# Side-chain changes in a nanobody directed at an Hpt domain

The Hpt domain-containing protein of *Rhabdonatronobacter sediminivivens* posed a problem of mixed chemistry. Its site combined hydrophobic side chains with acidic and basic ones, spread across helices and loops, so a binder had to cover nonpolar surface without burying unpaired charges. All structures and binding effects described here were computed estimates, and none was measured.

Target sequence: METSGNHSDEPGFCRESLEEFVSVMGEARASEWLDALAERLSSAFEDRNGDPSEIRNMAHSTVSRAGTLGFMELANRCAKLEQAITRRRNYVEELEDVRDEARRVMNVLSRLRVDLKREMRPDDD

Starting nanobody: EVQLVESGGGLVQTGDSLRLSCAASGSTAFIAFEAWFRQAPGKQRELVARVNIFGSTKYADFAKVRFTISRDTAKQTVYLQMSSLRPEDTAVYYCAVLQFGTNYWGQGTQVTVSS

The two are predicted to dock like this:
């Protein structure tokens, strides 16, 4: 059951988490972490036939980074993938779930980056 | 699509304070900026204040001391706290957001400051 504080979020993103990160680390650091996440996701999890231990390690490291930045659905899917591999279960479905969410997050980050550079202007529709 | 509804405008006296609210509904995730603009009679619409997705704020020079933009993320609401109001602050105030390349605008709320 989700907490009452998440009514405004679209699936799997917590804006409050990102705002908290910025309050501690600053906007420049937050931008660097978002760029690093996007870069990691562009190549991570691509090889379905890759070494399971490397996939597990990628999933593990992504849980913390994604969660800290507010990408809760990505973090959740990576945790499930890590658990499946750790328990030596078939993880094909969990890997595809992570790949799907990673693509969505990359698209969101790309569009957000464009918007942040644009700024708001009175006549831009 | 995002829908925006402003409230809190009205007639006040010079020196008064007023708090505008902008309630957002619809698909509100990943809004890059939330902002207040104003348009006085015969003038172009101008930025008052904006906050980005990181919580970083920017103010027009006339607003830097007297106005504060803030966001309640849980309520999907952005506020403009205006203090020490002056007759030149008289305008229609508009809430706006930038999301995925598109600006969405409210219909505006009138603020009138009498001398």
């Amino acid at each position: 059951m989700e907490t009452s504080g998440n009514h405004s979020d679209e699936p799997g993103f917590c804006r409050e988490s990102l705002e908290e990160f910025v309050s501690v680390m600053g906007e420049a650091r937050a931008s660097e972490w978002l760029d690093a996440l996007a870069e990691r996701l562009s190549s991570a999890f691509e090889d379905r036939n890759g070494d399971p231990s490397e996939i597990r390690n990628m999933a593990h490291s992504t849980v913390s980074r994604a969660g800290t930045l507010g990408f809760m659905e990505l973090a959740n899917r990576c945790a499930k993938l890590e658990q499946a591999i750790t328990r030596r279960r078939n993880y094909v479905e969990e890997l595809e779930d992570v790949r799907d969410e990673a693509r969505r997050v990359m698209n969101v980050l790309s569009r957000l980056r464009v918007d942040l550079k644009r700024e708001m202007r009175p006549d831009d529709d | 699509e995002v829908q925006l509804v402003e409230s809190g405008g009205g007639l006040v006296q010079t020196g008064d304070s007023l708090r505008l609210s902008c309630a957002a509904s619809g698909s509100t995730a990943f809004i890059a900026f939330e902002a207040w603009f104003r348009q006085a009679p015969g003038k172009q619409r101008e930025l008052v204040a904006r906050v980005n997705i990181f919580g970083s704020t920017k103010y027009a020079d006339f607003a830097k001391v007297r106005f504060t933009i803030s966001r309640d993320t849980a309520k999907q609401t952005v506020y403009l706290q205006m203090s020490s109001l002056r007759p030149e602050d008289t305008a229609v105030y508009y809430c706006a957001v930038l999301q995925f390349g598109t600006n969405y605008w409210g219909q505006g709320t009138q603020v009138t400051v009498s001398s």

Numbering runs sequentially along each chain and follows no antibody convention. Target residues are labelled as such; all others belong to the nanobody. Each mutant was compared with the baseline, the best design up to that point.

## 1. F33→I + S56→Y

The F33→I + S56→Y mutant was predicted to bind far less strongly. In CDR1, F33 had rested against target L116 and M120, while S56 in CDR2 grazed target E27. The mutant could not be placed reliably, and the effects of the two changes could not be separated.

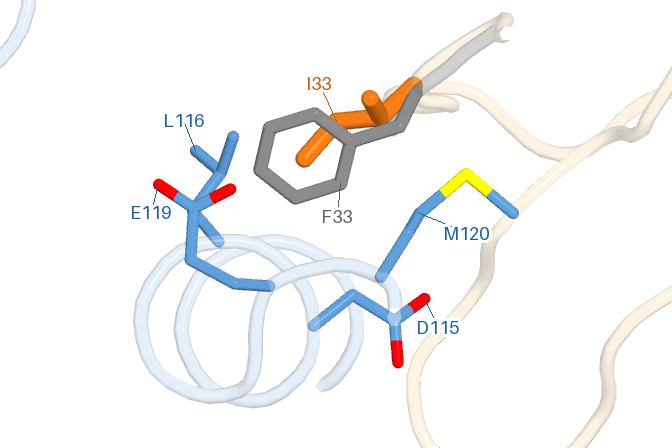
F33→I overlaid on the baseline pose near target L116 and M120, with the old side chain gray, the new one orange and target residues blue. Here and below, any dashes link polar atoms that lie close in one sampled model; some don't hold up in repeat predictions, and the text doesn't count them.

## 2. E34→L + F54→L

The prediction classed E34→L + F54→L as strongly affinity-reducing. E34 in CDR1 had formed a salt bridge with target R15, and F54 in CDR2 had covered a largely hydrophobic helical patch including target L18, V22, L34 and L116. Leucine offered neither the charge nor the ring, but no dependable pose showed which loss mattered.

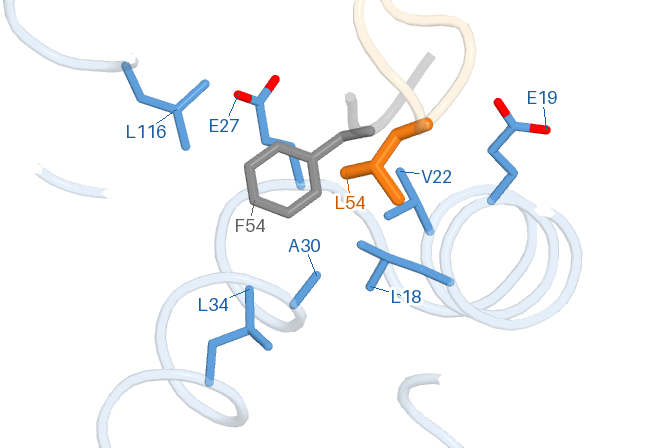
F54→L overlaid on the baseline pose near target L18, V22, L34 and L116.

## 3. L98→Y + N103→K

In essence, L98→Y + N103→K pushed predicted binding downward. In CDR3, Y98 kept leucine's contacts with target D115, R118 and M120 and added a hydrogen bond to that arginine. K103, replacing a loosely engaged asparagine, bonded to the backbone of target R121. However, framework R45 and W105 left target P122, and G101 lost its bond to target R118, which may have outweighed the gains.

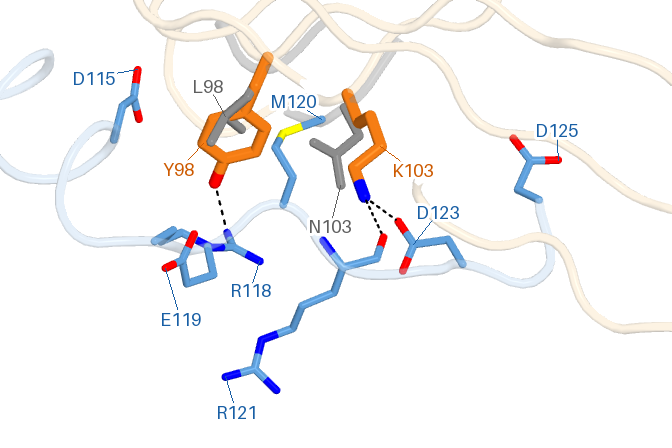
L98→Y + N103→K beside target D115, R118, M120 and R121.

## 4. F30→L + F33→Q

In the model, F30→L + F33→Q appeared to leave the nanobody far worse at binding. F30 in CDR1 had lain against target F13, F71 and V108, and F33 against target L116 and M120. No reliable complex emerged, perhaps because smaller or more polar replacements covered these nonpolar surfaces poorly.

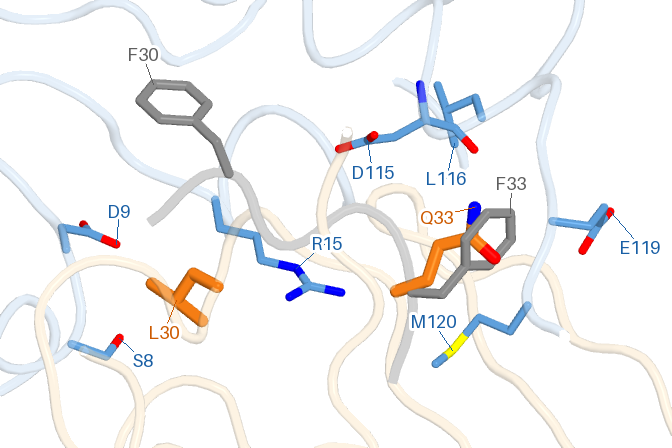
F30→L + F33→Q overlaid on the baseline pose near target D9, R15, L116 and M120.

## 5. F54→W + S56→V

With F54→W + S56→V, affinity was expected to decrease. Tryptophan retained phenylalanine's partners and hydrogen-bonded to target E27, which V56, like serine, only brushed. Meanwhile N52 lost its own bond to that glutamate, and framework R71 lost its packing against target R15. The larger ring may have displaced its neighbours, although it was not tested alone.

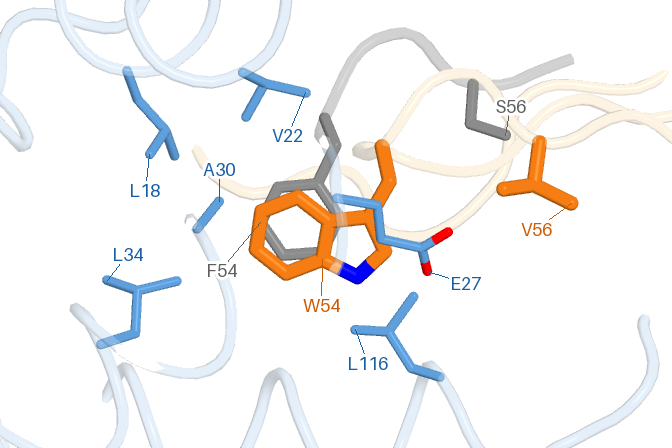
F54→W + S56→V beside target V22, E27, L34 and L116.

## 6. E34→W

According to the prediction, the E34→W mutant bound about as well as the baseline. Tryptophan found no steady partner, the salt bridge to target R15 disappeared, and framework T73 lost its hydrogen bond to target E19. The bridge therefore seemed dispensable. The starting design remained the baseline.

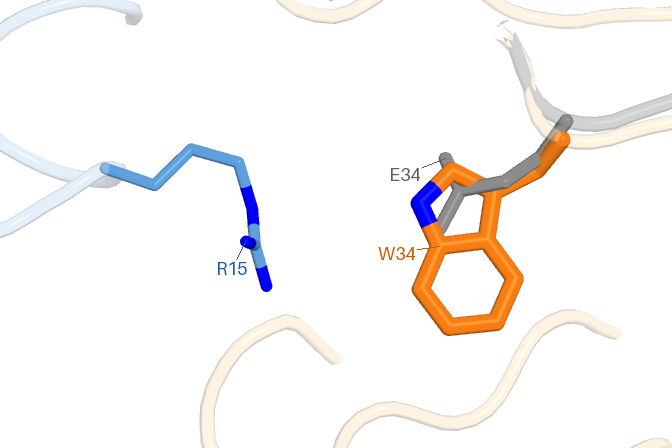
E34→W beside target R15.

## 7. N103→T

The N103→T mutant was predicted to bind more strongly and became the baseline. Asparagine had only skimmed the target's C-terminal loop, whereas threonine lay against target D124 and hydrogen-bonded to it. W105 also gained a bond to that residue's backbone. A short, branched side chain bearing a hydroxyl plausibly helped secure this acidic tail.

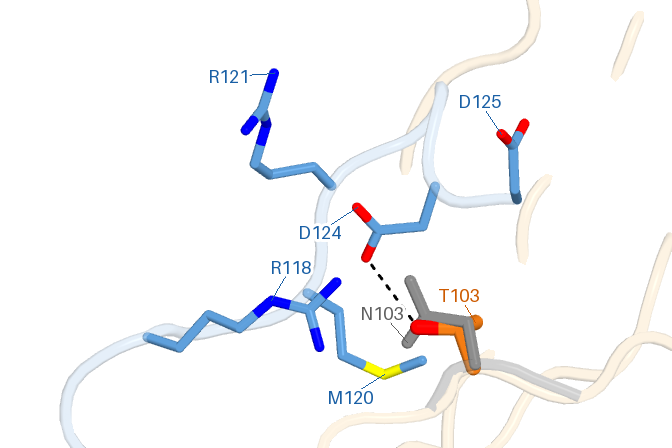
N103→T beside target M120, R121, D124 and D125.

## 8. S27→T + F30→G

The computed effect of S27→T + F30→G was strongly affinity-reducing. The backbone hydrogen bond from position 27 to target D9 vanished, and glycine gave up the ring's packing on target F13, F71 and V108. F33 and L98 also lost target M120, suggesting that the disturbance spread across the interface.

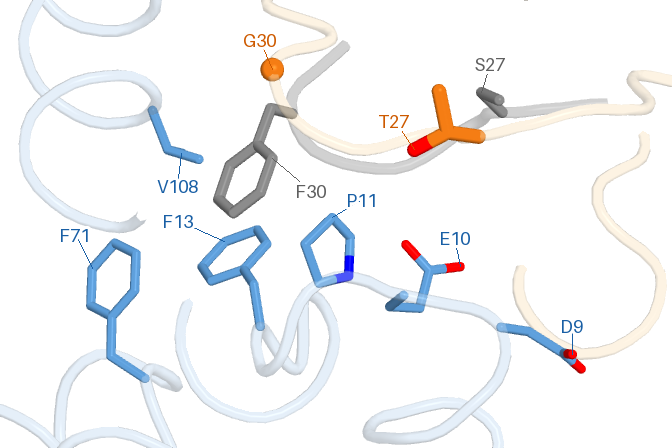
S27→T + F30→G beside target D9, F13, F71 and V108.

## 9. N52→H + G101→S

Overall, N52→H + G101→S pushed modelled binding sharply downward. N52 had hydrogen-bonded to target E27, and the G101 backbone to target D115 and R118. Glycine permits conformations that other residues resist, so serine may have distorted CDR3. Without a trustworthy pose, histidine could equally have been responsible.

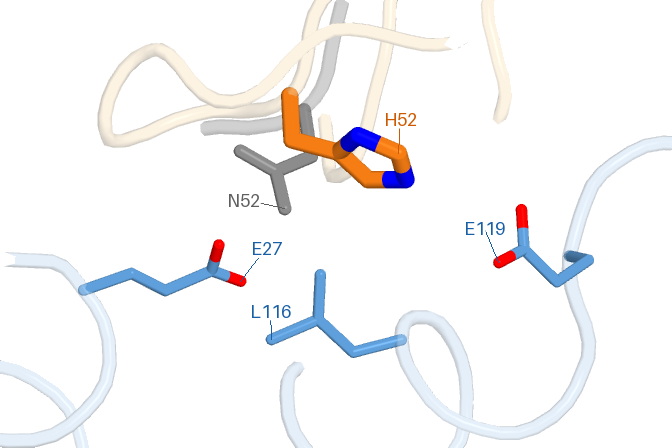
N52→H overlaid on the baseline pose near target E27, L116 and E119.

## 10. S27→K + S56→G

In the model, S27→K + S56→G appeared to leave binding essentially unchanged, and the pair was not retained. The backbone bond from position 27 to target D9 faded to a glancing contact, position 56 stayed marginal to target E27, and T103 gained a hydrogen bond to target R118. Both serines seemed peripheral, which implicated F30→G in mutant 8.

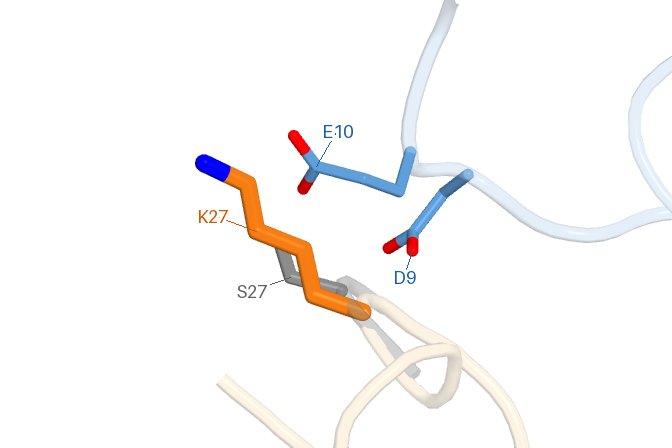
S27→K beside target D9 and E10.

## 11. F33→I + F54→L

With F33→I + F54→L, affinity was expected to increase, and both changes entered the baseline. I33 kept target M120 but released target L116 and E119. L54 kept target E27 and L116, exchanging target V22, A30 and L34 for target S31. Although N52 lost its hydrogen bond, the backbones of A29 and I31 now bonded to target R15, and I53 packed against it.

The smaller side chains may have let the loops settle around this arginine. Each change had fared badly in mutant 1 or 2, with a different partner and before T103 was present, so their value apparently depended on context.

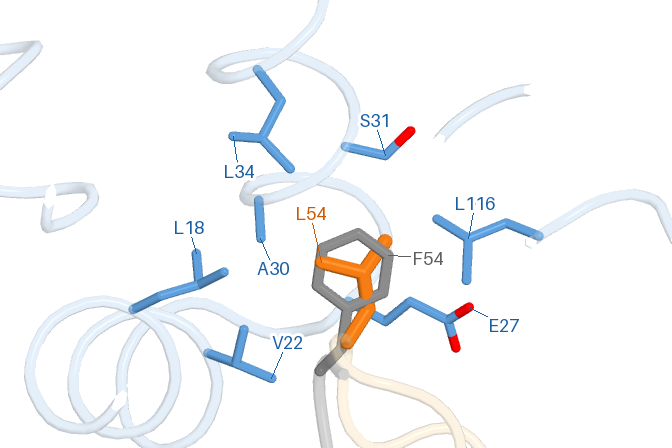
F54→L beside target V22, E27, S31 and L116.

## 12. G101→D

According to the prediction, the G101→D mutant bound far worse than the baseline. Backbone bonds to target D115 and R118 gave way to a faint contact with target R111, and A29 and I53 lost their hold on target R15. Aspartate probably strained this close approach or was repelled by target D115.

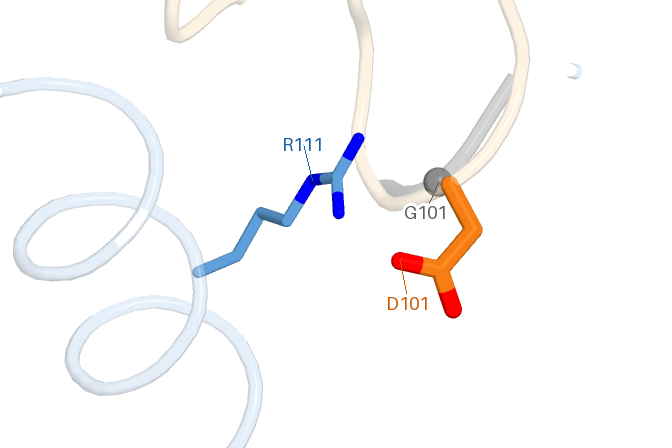
G101→D near target R111, with the baseline nanobody overlaid on the mutant pose.

## 13. F100→D

The F100→D mutant was predicted to bind about as strongly and was not adopted. This CDR3 position kept its backbone bond to target D115 and traded packing on target V108 for a salt bridge with target R111. The lost packing and the nearby negative charge of target D115 may have cancelled that gain.

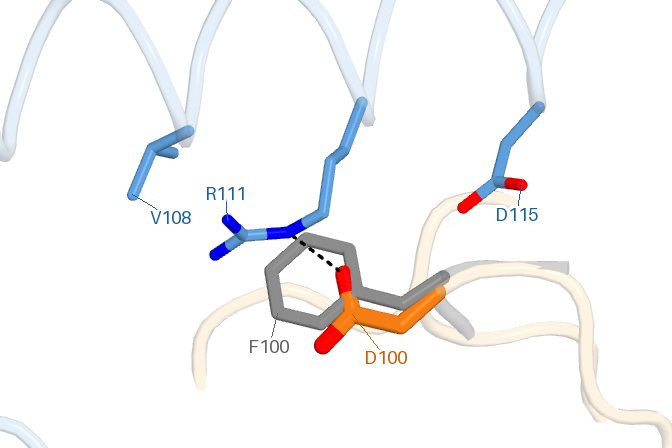
F100→D beside target V108, R111 and D115.

## 14. I31→E + I33→F

The prediction marked I31→E + I33→F as strongly affinity-reducing. I31 had bonded to target R15 through its backbone, and I33 had touched target M120. Glutamate might in principle have paired with the arginine, yet no credible pose was obtained. The new charge, the restored ring or both may have unsettled CDR1.

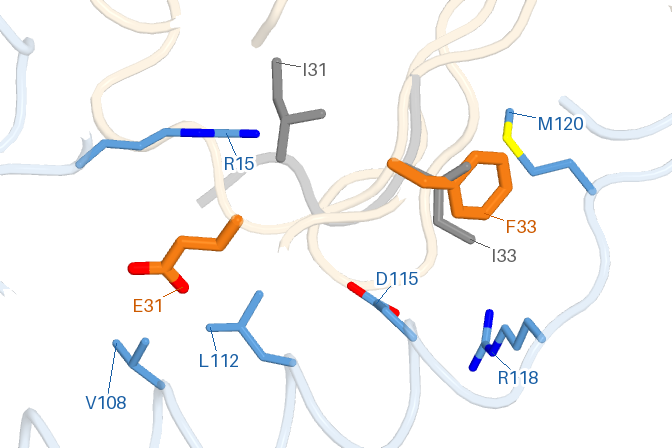
I31→E + I33→F overlaid on the baseline pose near target R15, D115 and M120.

## 15. F30→I + L98→V

Together, F30→I + L98→V drove predicted binding steeply downward. F30 had contacted target E10, F13, F71, V108 and L112, while L98 lay against target D115, R118 and M120. Both replacements were hydrophobic but shorter and β-branched. The complex became uncertain, suggesting that hydrophobicity could not substitute for reach and shape.

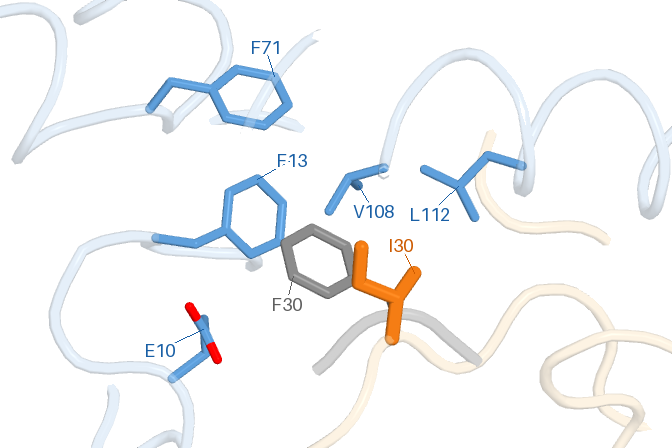
F30→I overlaid on the baseline pose near target F13, F71, V108 and L112.

## 16. T103→N

In the model, the reversion T103→N appeared to leave the nanobody far worse at binding. Threonine had rested against target D124, and with asparagine no reliable placement remained. This single change supported the lesson of mutant 7, although the local contact hardly explained the size of the loss.

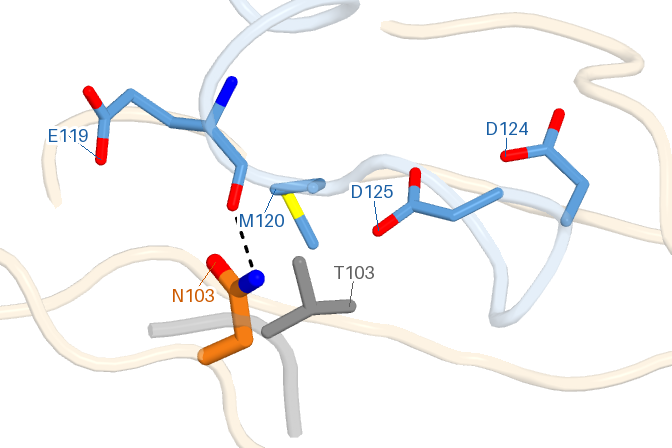
T103→N beside target E119, M120, D124 and D125.

## 17. I53→V + G101→P

With I53→V + G101→P, affinity was expected to fall greatly. I53 had packed against target R15, L18 and L116, and valine shortened its reach. Proline lacks an amide hydrogen and restricts the backbone, so it probably could not reproduce glycine's bonding to target D115 and R118. The pose was unresolved, and neither change was isolated.

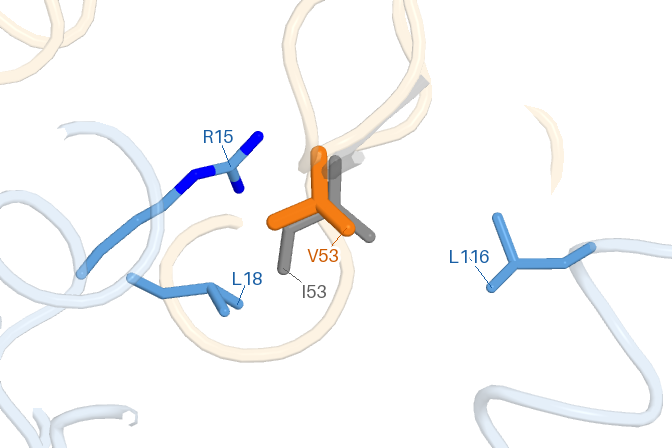
I53→V overlaid on the baseline pose near target R15, L18 and L116.

## 18. T57→E + L98→R

According to the prediction, the T57→E + L98→R mutant bound better than the baseline, which it replaced. R98 preserved leucine's packing, hydrogen-bonded to the backbones of target D115, R118 and E119, and formed a salt bridge with target D124, despite the like charge of target R118 nearby. R50 replaced K58 as the salt-bridge partner of target E119.

Arginine's long aliphatic stem and charged tip plausibly suited this loop. Position 57 made no steady target contact before or after, but an indirect contribution could not be excluded.

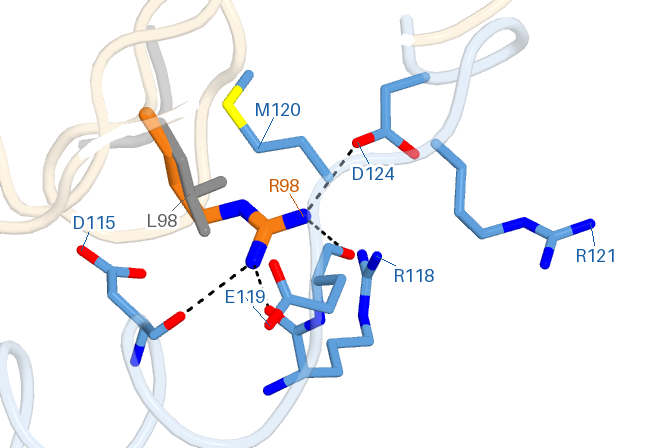
L98→R beside target D115, R118, E119, M120 and D124.

## The resulting design and the preferences of the site

Mutant 18 was the best design overall, carrying F33→I + F54→L + T57→E + L98→R + N103→T. It was predicted to bind far better than the starting nanobody, and its interface was modelled with confidence.

Final sequence: EVQLVESGGGLVQTGDSLRLSCAASGSTAFIAIEAWFRQAPGKQRELVARVNILGSEKYADFAKVRFTISRDTAKQTVYLQMSSLRPEDTAVYYCAVRQFGTTYWGQGTQVTVSS

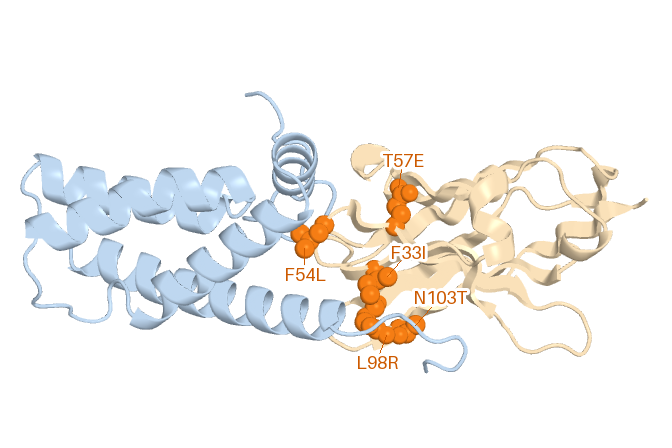
The final complex, with the target pale blue, the nanobody pale orange and side chains that differ from the start as orange spheres.

In CDR1 and CDR2, the predictions favored an aromatic F30 against target F13, V108 and L112, together with aliphatic I33, I53 and L54. The benefit at positions 33 and 54 was seen only as a pair. Target R15 was held by the backbone at positions 29 and 31.

Around target D115 and the C-terminal loop, they favored glycine at 101 for backbone bonding, a compact threonine at 103 and, alongside E57, an arginine at 98 reaching target D124. Framework F37, R45 and W105 covered target P122. Positions 27, 34, 56 and 100 each tolerated a substitution without clear gain.

The predictions argued most directly against aspartate at 101 and asparagine at 103. Every mutant that replaced F30 or G101 also fared far worse, while those with tryptophan at 54 or tyrosine at 98 lost ground despite new hydrogen bonds, although most of this evidence came from paired changes.